# Shaping a nanobody against a Streptomyces DUF5133 protein

The target is a DUF5133 domain-containing protein from Streptomyces.

Target sequence: MEIANARSPQPPSPPPPGTLLPAPDVLRGHLHHLRAVRRRTLAAPDDPALRAALEDAAYTLCVLMGQRNTHSALIAAEERVAAHRLPPYAAPDGPA

Starting nanobody, numbered sequentially along the chain: EVQLVESGGGLVQAGGSLRLFCAASGFNLGRTIFAWLRQAPGKRREWVAYIFRNIPLGYADSVRDRFTISRDNAKNTVSLQMNSLKPEDTAIYFCAAKEPNLDNIGKAWENFDHWGQGTQVTVSS

Co-folded model of the target and the binder:
């Protein structure tokens, strides 16, 4: 624990709104992870390791998006990923 | 017991580069935001850059594109690479840490729980 001196400077300014914007591909990867863990937790709801993993993934998303709850964080994250996607694909040729 | 120790400060000419290091021990790395802040003489302490896990969360506009925050989890180190330094970057630079409270996430960065002692960066004309 660090103790500030008796005449500490003024508190720092908060970050400007919207500055917490992770790269869209990193965010998409975390959304995929969270959805997979949620699916596994629904299939095994009494598994404490899956509960902890879901709570951790949800907490991470909230921090990344600056949102108080998972629902708001999901909406914000999905909107950001969608805004950086190319238009919906209508792939004329879909070879791998 | 948690601890933050900054290093890498010094005197550099304008246009030069420095890399600051923050040794962080005792923290829950998966739940802790780390930040660099700075305070110039006679000015308020201001945020510079934030990182969570290995994802930069943001940069102050005055340092965007010149500074890069990164984290090395294996070494428990947060770094700040500072390029194209200007005299207005002269300040004491602090490493700080916070485990955010989600109930108040929009204000989580107003009060950091833990601070290092600071390292002086002086940029000469």
């Amino acid at each position: 624990m660090e103790i500030a001196n008796a005449r500490s400077p003024q508190p720092p300014s908060p970050p400007p709104p919207g500055t917490l914007l992770p790269a869209p591909d990193v965010l998409r990867g975390h959304l995929h992870h969270l959805r997979a863990v949620r699916r596994r937790t629904l299939a095994a709801p009494d598994d404490p390791a899956l509960r902890a993993a879901l709570e951790d993934a949800a907490y991470t998303l909230c921090v990344l998006m600056g949102q108080r709850n998972t629902h708001s964080a999901l909406i914000a994250a999905e909107e950001r990923v969608a805004a950086h996607r190319l238009p919906p694909y209508a792939a004329p040729d879909g070879p791998a | 017991e948690v601890q933050l120790v900054e290093s890498g400060g010094g005197l550099v000419q304008a246009g030069g580069s420095l890399r600051l290091f923050c040794a962080a021990s005792g923290f829950n790395l998966g739940r802790t935001i780390f930040a660099w802040l700075r305070q110039a003489p006679g000015k308020r302490r201001e945020w510079v850059a934030y990182i969570f896990r290995n994802i930069p969360l943001g940069y102050a506009d005055s340092v965007r594109d010149r500074f890069t925050i990164s984290r090395d989890n294996a070494k428990n180190t947060v770094s700040l690479q500072m390029n194209s330094l200007k005299p207005e970057d002269t300040a004491i630079y602090f490493c700080a840490a916070k485990e955010p409270n989600l109930d108040n996430i929009g204000k989580a960065w107003e009060n950091f729980d833990h601070w290092g002692q600071g390292t002086q960066v002086t940029v000469s004309s």

All structures and binding changes here are computed predictions, not laboratory measurements.

## Variant 1: P100I/G106E

Q: In the binder's CDR3, Pro100 rests on target Val63 and makes a backbone hydrogen bond to target Tyr59, while Gly106 has no stable partner. Is P100I/G106E predicted to bind worse than the starting design?

A: No, it is predicted to bind better, and becomes the working design. Ile100 only grazes the target, but Glu106 forms a salt bridge with target Arg68. That charge pair may explain the gain, though neither substitution is tested alone.

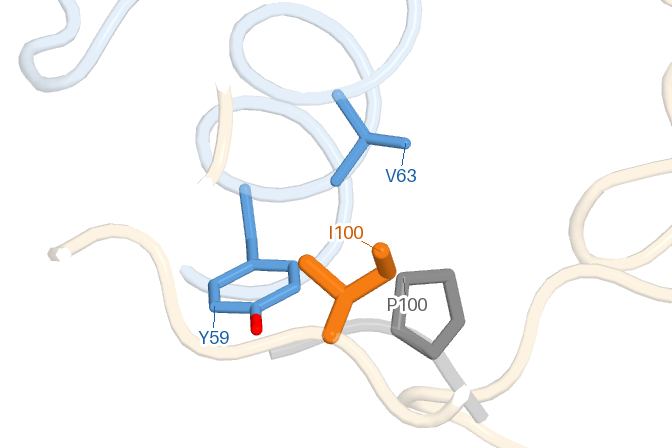
P100I beside target Tyr59 and Val63, with the old side chain gray, the new one orange and target residues blue. Each close-up shows one of several predicted models, with close polar atoms joined by dashes; the text follows the consensus of the predictions, so the two can differ.

## Variant 2: A108R

Q: Binder Ala108, also in CDR3, makes no lasting contact. Does A108R weaken predicted binding?

A: No, it strengthens predicted binding and is kept. Arg108 hydrogen-bonds to the backbone of target Val63 and Leu64 and lies against Gly66. A target helix ends here, and its exposed carbonyl oxygens probably suit a long, positively charged hydrogen-bond donor.

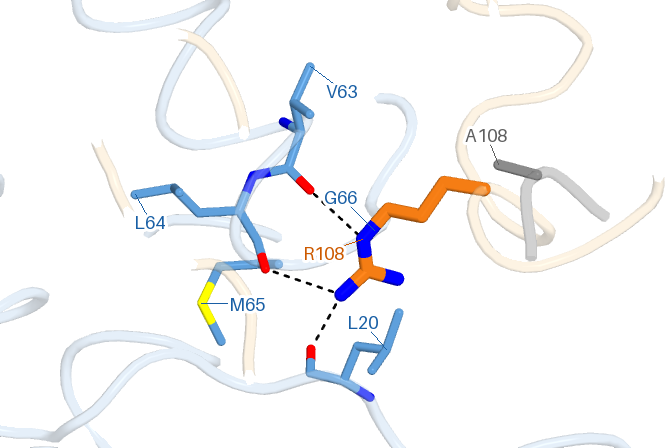
A108R with target Leu20, Val63, Leu64, Met65 and Gly66.

## Variant 3: R31S/I55F/L102D

Q: Binder Arg31 (CDR1) leans on target Tyr59, Ile55 (CDR2) meets target Leu64, and Leu102 (CDR3) brushes target Arg68. Plainly, does R31S/I55F/L102D help or harm?

A: It harms predicted binding and is dropped. Ser31 loses the tyrosine contact, Asp102 stays peripheral, and Phe55 meets target His30, His33, Ala57 and Thr60 as the binder shifts. Hydrogen bonds to target Tyr59 and Thr60 disappear. The ring may be too bulky for isoleucine's place, but the other substitutions could share the blame.

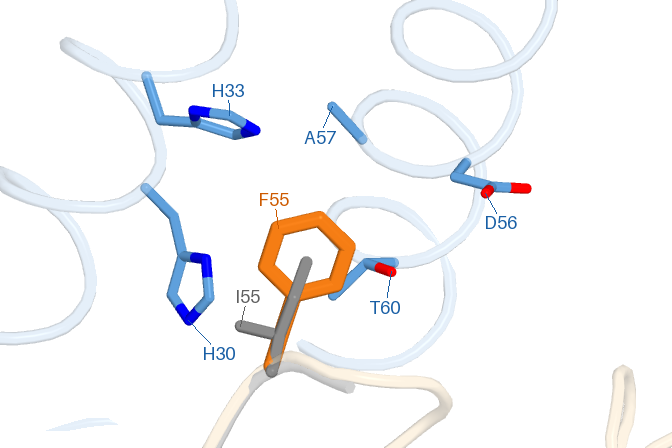
I55F near target His30, His33, Ala57 and Thr60, with the old binder laid onto the new pose.

## Variant 4: I55W/R108Y

Q: Binder Ile55 touches target Leu64, and binder Arg108 bonds to the backbone at the helix end. How does I55W/R108Y rate: helpful, hurtful or neutral?

A: It hurts predicted binding badly, so the working design stands. The binder repositions, with Trp55 against target Val26, His30, Thr60 and Pro95. Tyr108 makes none of arginine's hydrogen bonds. Both that loss and the added bulk at 55 are plausible causes.

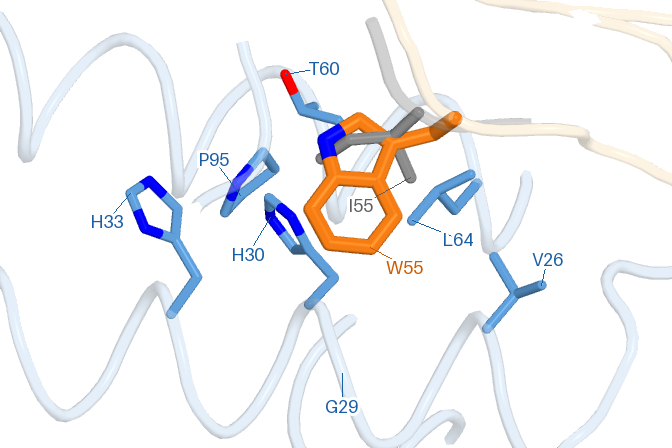
I55W among target Val26, His30, Thr60, Leu64 and Pro95.

## Variant 5: R53K/I105V/W109G

Q: Binder Arg53 (CDR2) hydrogen-bonds to target Thr60. In CDR3, Ile105 contacts target Cys62, Val63, Gln67 and Arg68, and Trp109 covers target Leu20. Is R53K/I105V/W109G expected to bind worse than the working design?

A: No, it is expected to bind better, and all three substitutions carry forward. Lys53 keeps the hydrogen bond and forms a salt bridge with target Asp56. Val105 trades target Cys62 for Gly66, and Gly109 makes only faint contact. Binder Arg44 and Tyr50 gain contacts along the target's proline-rich loop. Removing tryptophan may let that loop settle closer, although its effect is not isolated.

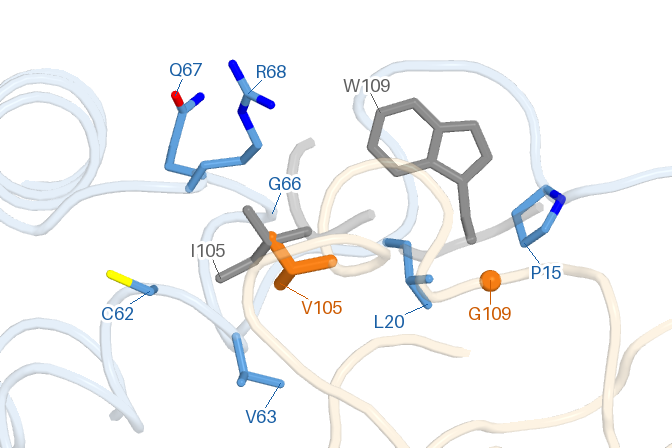
I105V and W109G with target Pro15, Leu20, Val63 and Gly66 to Arg68.

## Variant 6: D103E

Q: Binder Asp103 sits in CDR3 without a regular target partner. Does D103E weaken binding in the prediction?

A: No, predicted binding looks unaffected, and Asp103 stays. Glu103 finds no partner either, so lengthening the side chain while keeping its charge probably changes little.

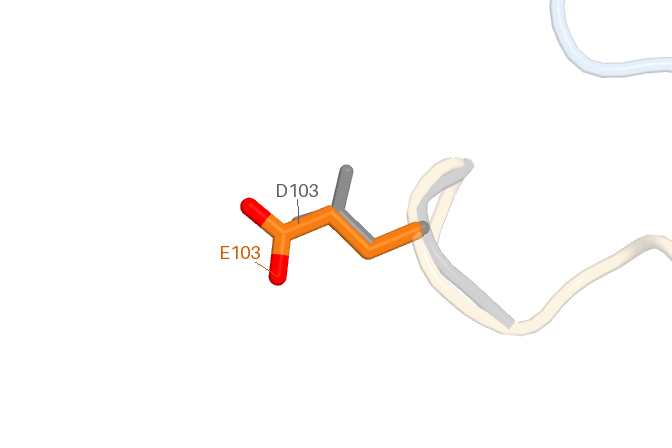
D103E, with no target residue close enough to draw.

## Variant 7: K53R/I55V/E106G

Q: Binder Lys53 bonds to target Asp56 and Thr60, Ile55 touches target Pro22 and Leu64, and Glu106 lies against target Arg68. Put plainly, does K53R/I55V/E106G help or harm?

A: It harms modelled binding and is set aside. Arg53 makes the same bonds as lysine, and Val55 keeps isoleucine's partners while adding target Val26. Gly106, however, loses target Arg68. Removal of the glutamate is thus the likeliest cause, though unproven.

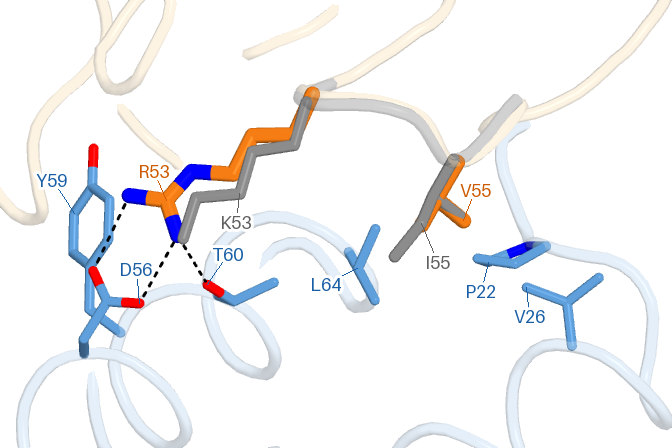
I55V and K53R with target Pro22, Val26, Asp56, Thr60 and Leu64.

## Variant 8: V105I/E106G/R108V

Q: Binder Val105 lies along target Val63 and the Gly66 to Arg68 loop, where binder Glu106 also touches. Binder Arg108 bonds to the backbone of target Leu20, Val63 and Leu64. Is V105I/E106G/R108V helpful, hurtful or neutral?

A: It hurts predicted binding greatly and is not kept. Ile105 holds similar contacts, but Gly106 gives up target Arg68, and Val108 merely touches target Leu20. Valine's side chain cannot donate hydrogen bonds, which probably accounts for part of the fall.

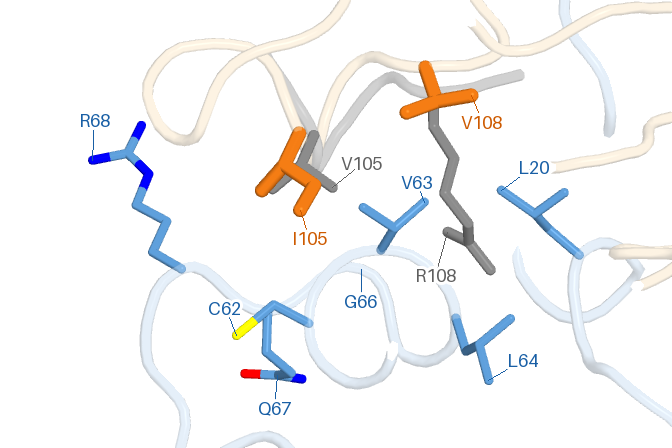
V105I and R108V with target Leu20, Cys62 to Leu64 and Gly66 to Arg68.

## Variant 9: N101D/V105I/R108V

Q: In the binder's CDR3, Asn101 skims target Tyr59, Val105 lines the loop after the target helix, and Arg108 links the helix end to target Leu20. Is N101D/V105I/R108V predicted to bind worse than the working design?

A: Yes, it is predicted to be far worse, and is discarded. The binder moves, Asp101 and Val108 have no stable contacts, and Ile105 holds only target Gly66 and Gln67. Binder Glu106 is retained this time, so suspicion falls more heavily on losing Arg108.

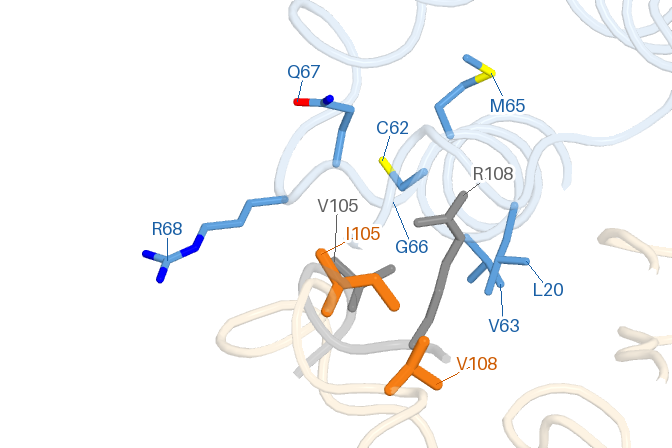
V105I and R108V with target Leu20, Cys62, Val63 and Met65 to Arg68.

## Variant 10: Y50I/F52L/L57I

Q: In the binder's CDR2, Tyr50 touches target Pro15 and Leu20, and Phe52 covers target Thr60 and Val63. Binder Leu57 contacts target Leu20 and Leu64 and pairs backbones with Leu21. Does Y50I/F52L/L57I weaken predicted binding?

A: Yes, predicted binding drops sharply, and the working design is unchanged. Leu52 and Ile57 keep the same partners, but Ile50 loses target Pro15, and binder Arg44 releases target Gln10 and Pro11. Aromatic rings stack well on proline, so losing tyrosine may matter. The contacts alone hardly explain so large a drop.

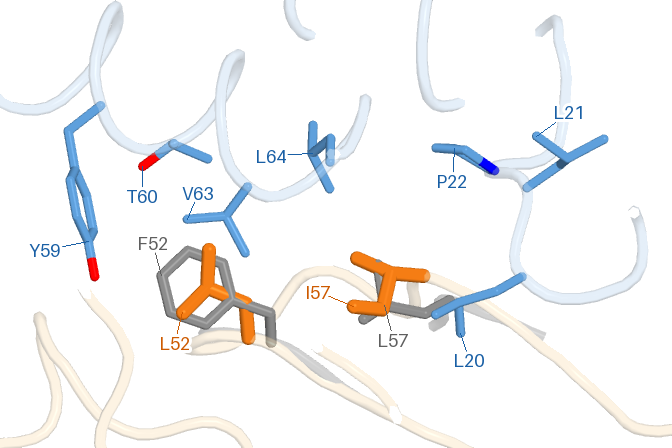
L57I and F52L with target Leu20, Leu21, Thr60, Val63 and Leu64.

## Variant 11: K53H/G58L/H114K

Q: Binder Lys53 pairs with target Asp56 and Thr60, Gly58 (CDR2) grazes target Thr19 and Leu20, and His114 (CDR3) has no lasting contact. In plain terms, does K53H/G58L/H114K help or harm?

A: It harms computed binding and is left behind. His53 keeps the bond to target Thr60 but loses the salt bridge, as suits a mostly uncharged side chain. Leu58 reaches target Pro15, Thr19 and Leu20, while binder Leu57 loses target Leu64. Lys114 remains unengaged. The missing charge or crowding at 58 could be responsible.

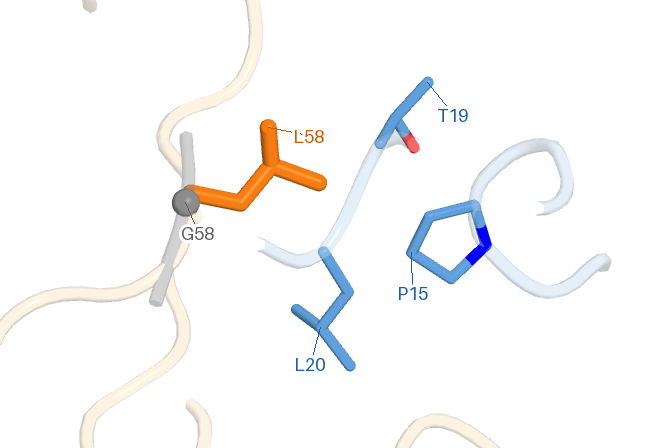
G58L beside target Pro15, Thr19 and Leu20.

## Variant 12: Y50R

Q: Binder Tyr50 rests against target Pro15 and Leu20. How would you rate Y50R: helps, hurts or neutral?

A: It hurts predicted binding, so tyrosine stays. Arg50 keeps target Leu20 but loses Pro15, and binder framework residues Leu37 and Arg44 lose contacts with target Gln10 to Pro12. Isoleucine here also loses the Pro15 contact, suggesting that the ring helps hold the proline-rich loop in place.

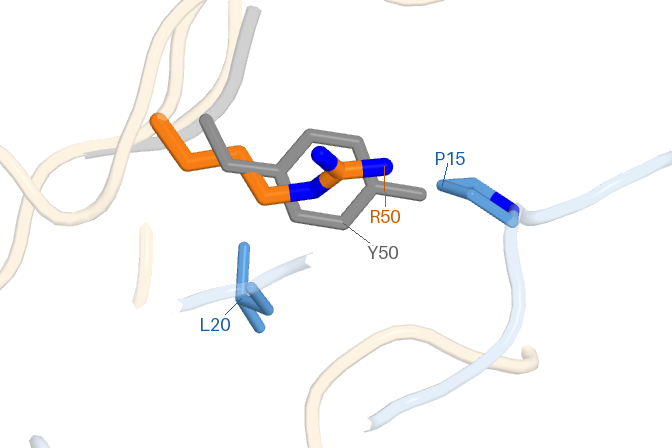
Y50R beside target Pro15 and Leu20.

## Variant 13: G30R/F52W/N101G

Q: Binder Gly30 (CDR1) and Asn101 both brush target Tyr59, while binder Phe52 sits on target Thr60 and Val63. Is G30R/F52W/N101G expected to bind worse than the working design?

A: Yes, it is expected to bind worse and is not adopted. Arg30 gains a salt bridge with target Asp56, Trp52 exchanges target Thr60 for Tyr59, and Gly101 stays marginal. The larger ring may fit the helix less well, or glycine may loosen CDR3; the contacts do not settle it.

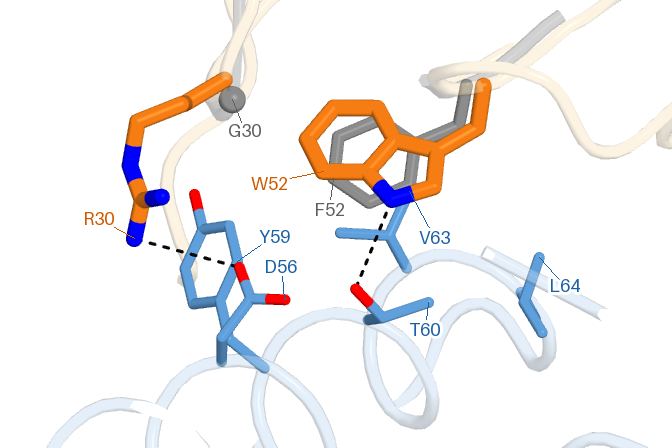
F52W and G30R with target Asp56, Tyr59, Thr60, Val63 and Leu64.

## Variant 14: I33L/P56V/D103S

Q: Binder Ile33 (CDR1) contacts target Val63, Pro56 (CDR2) skims target Pro22, and Asp103 (CDR3) has no stable partner. Does I33L/P56V/D103S weaken predicted binding?

A: No, it strengthens predicted binding and becomes the working design. The new residues' own contacts do not explain why: Leu33 loses target Val63, Val56 only grazes target Pro22, and Ser103 just reaches target Arg68. The benefit may be indirect, since binder Arg31 and Phe52 regain target Tyr59 as binder Leu102 leaves it, and Arg108 settles against target Val63.

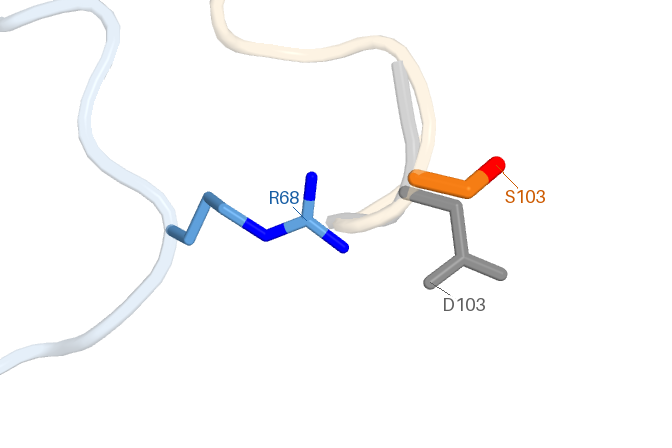
D103S near target Arg68.

## Variant 15: L57W

Q: Binder Leu57 nestles among target Leu20, Pro22 and Leu64, with a backbone hydrogen bond to Leu21. Plainly, does L57W help or harm?

A: It severely harms predicted binding, and leucine is retained. Trp57 touches only target Val63 and Leu64, and the backbone bond is gone. Binder Tyr50 and Ile55 lose contacts too. Tryptophan is probably too large to let the two backbones pair.

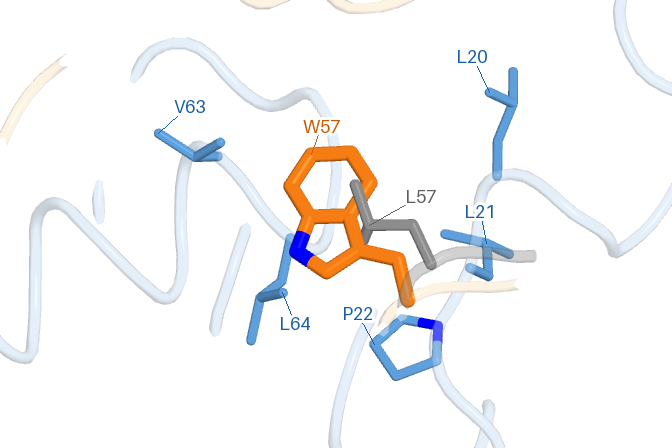
L57W with target Leu20, Leu21, Pro22, Val63 and Leu64.

## Variant 16: N101T/S103E/R108L

Q: Binder Asn101 now has no regular contact, Ser103 brushes target Arg68, and Arg108 bonds to the backbone of target Leu20, Val63 and Leu64. Does N101T/S103E/R108L rate as helpful, hurtful or neutral?

A: It hurts modelled binding heavily and is dropped. Thr101 and Glu103 remain peripheral, while Leu108 loses the hydrogen bonds and scarcely reaches target Val63. Every variant that removes Arg108 fares far worse, which points to that loss, although other substitutions always accompany it.

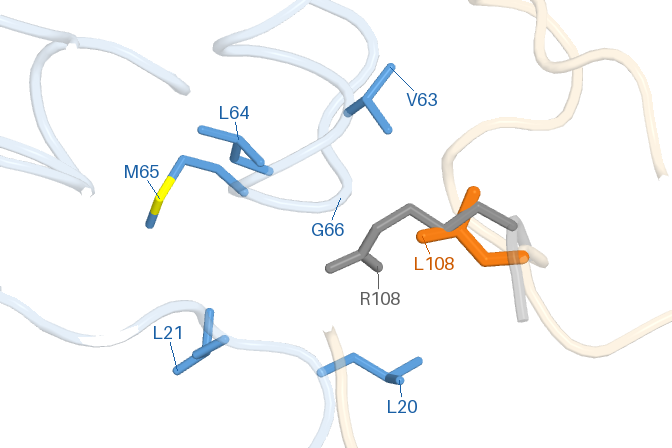
R108L with target Leu20, Leu21 and Val63 to Gly66.

## The resulting design

The best design is variant 14, carrying I33L/R53K/P56V/P100I/D103S/I105V/G106E/A108R/W109G. It is predicted to bind far better than the start, with a confidently modelled interface.

Final sequence: EVQLVESGGGLVQAGGSLRLFCAASGFNLGRTLFAWLRQAPGKRREWVAYIFKNIVLGYADSVRDRFTISRDNAKNTVSLQMNSLKPEDTAIYFCAAKEINLSNVEKRGENFDHWGQGTQVTVSS

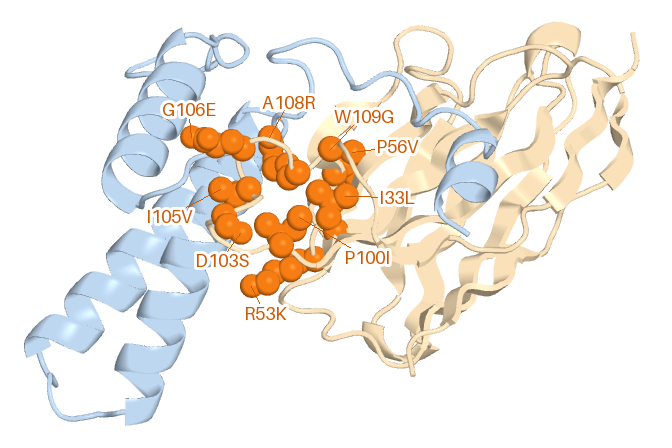
The whole final complex, with the target pale blue, the binder pale orange and side chains that differ from the start as orange spheres.

## What this target wants from a binder

In CDR3, the predictions most clearly favor arginine at binder position 108, donating hydrogen bonds to the target backbone at Leu20 and the helix end. Nearby, a compact hydrophobic residue at 105 and glutamate at 106 appear to suit the target's Gly66 to Arg68 loop, though that evidence comes from combined substitutions. Binder Ile100 adds a backbone bond to target Tyr59.

In CDR2, they favor tyrosine at 50 against target Pro15, and leucine at 57 to fit between target Leu20 and Leu64 while pairing backbones with Leu21. More tentatively, they favor phenylalanine at 52 on the helix, a positive charge at 53 facing target Asp56, and a modest aliphatic side chain at 55. Binder framework residues Leu37, Arg44, Arg45, Trp47 and Trp115 cradle the proline-rich loop.

The predictions disfavor replacing binder Arg108 with a hydrophobic or aromatic residue, removing the ring at 50, and putting bulky aromatics at 57 or, probably, 55.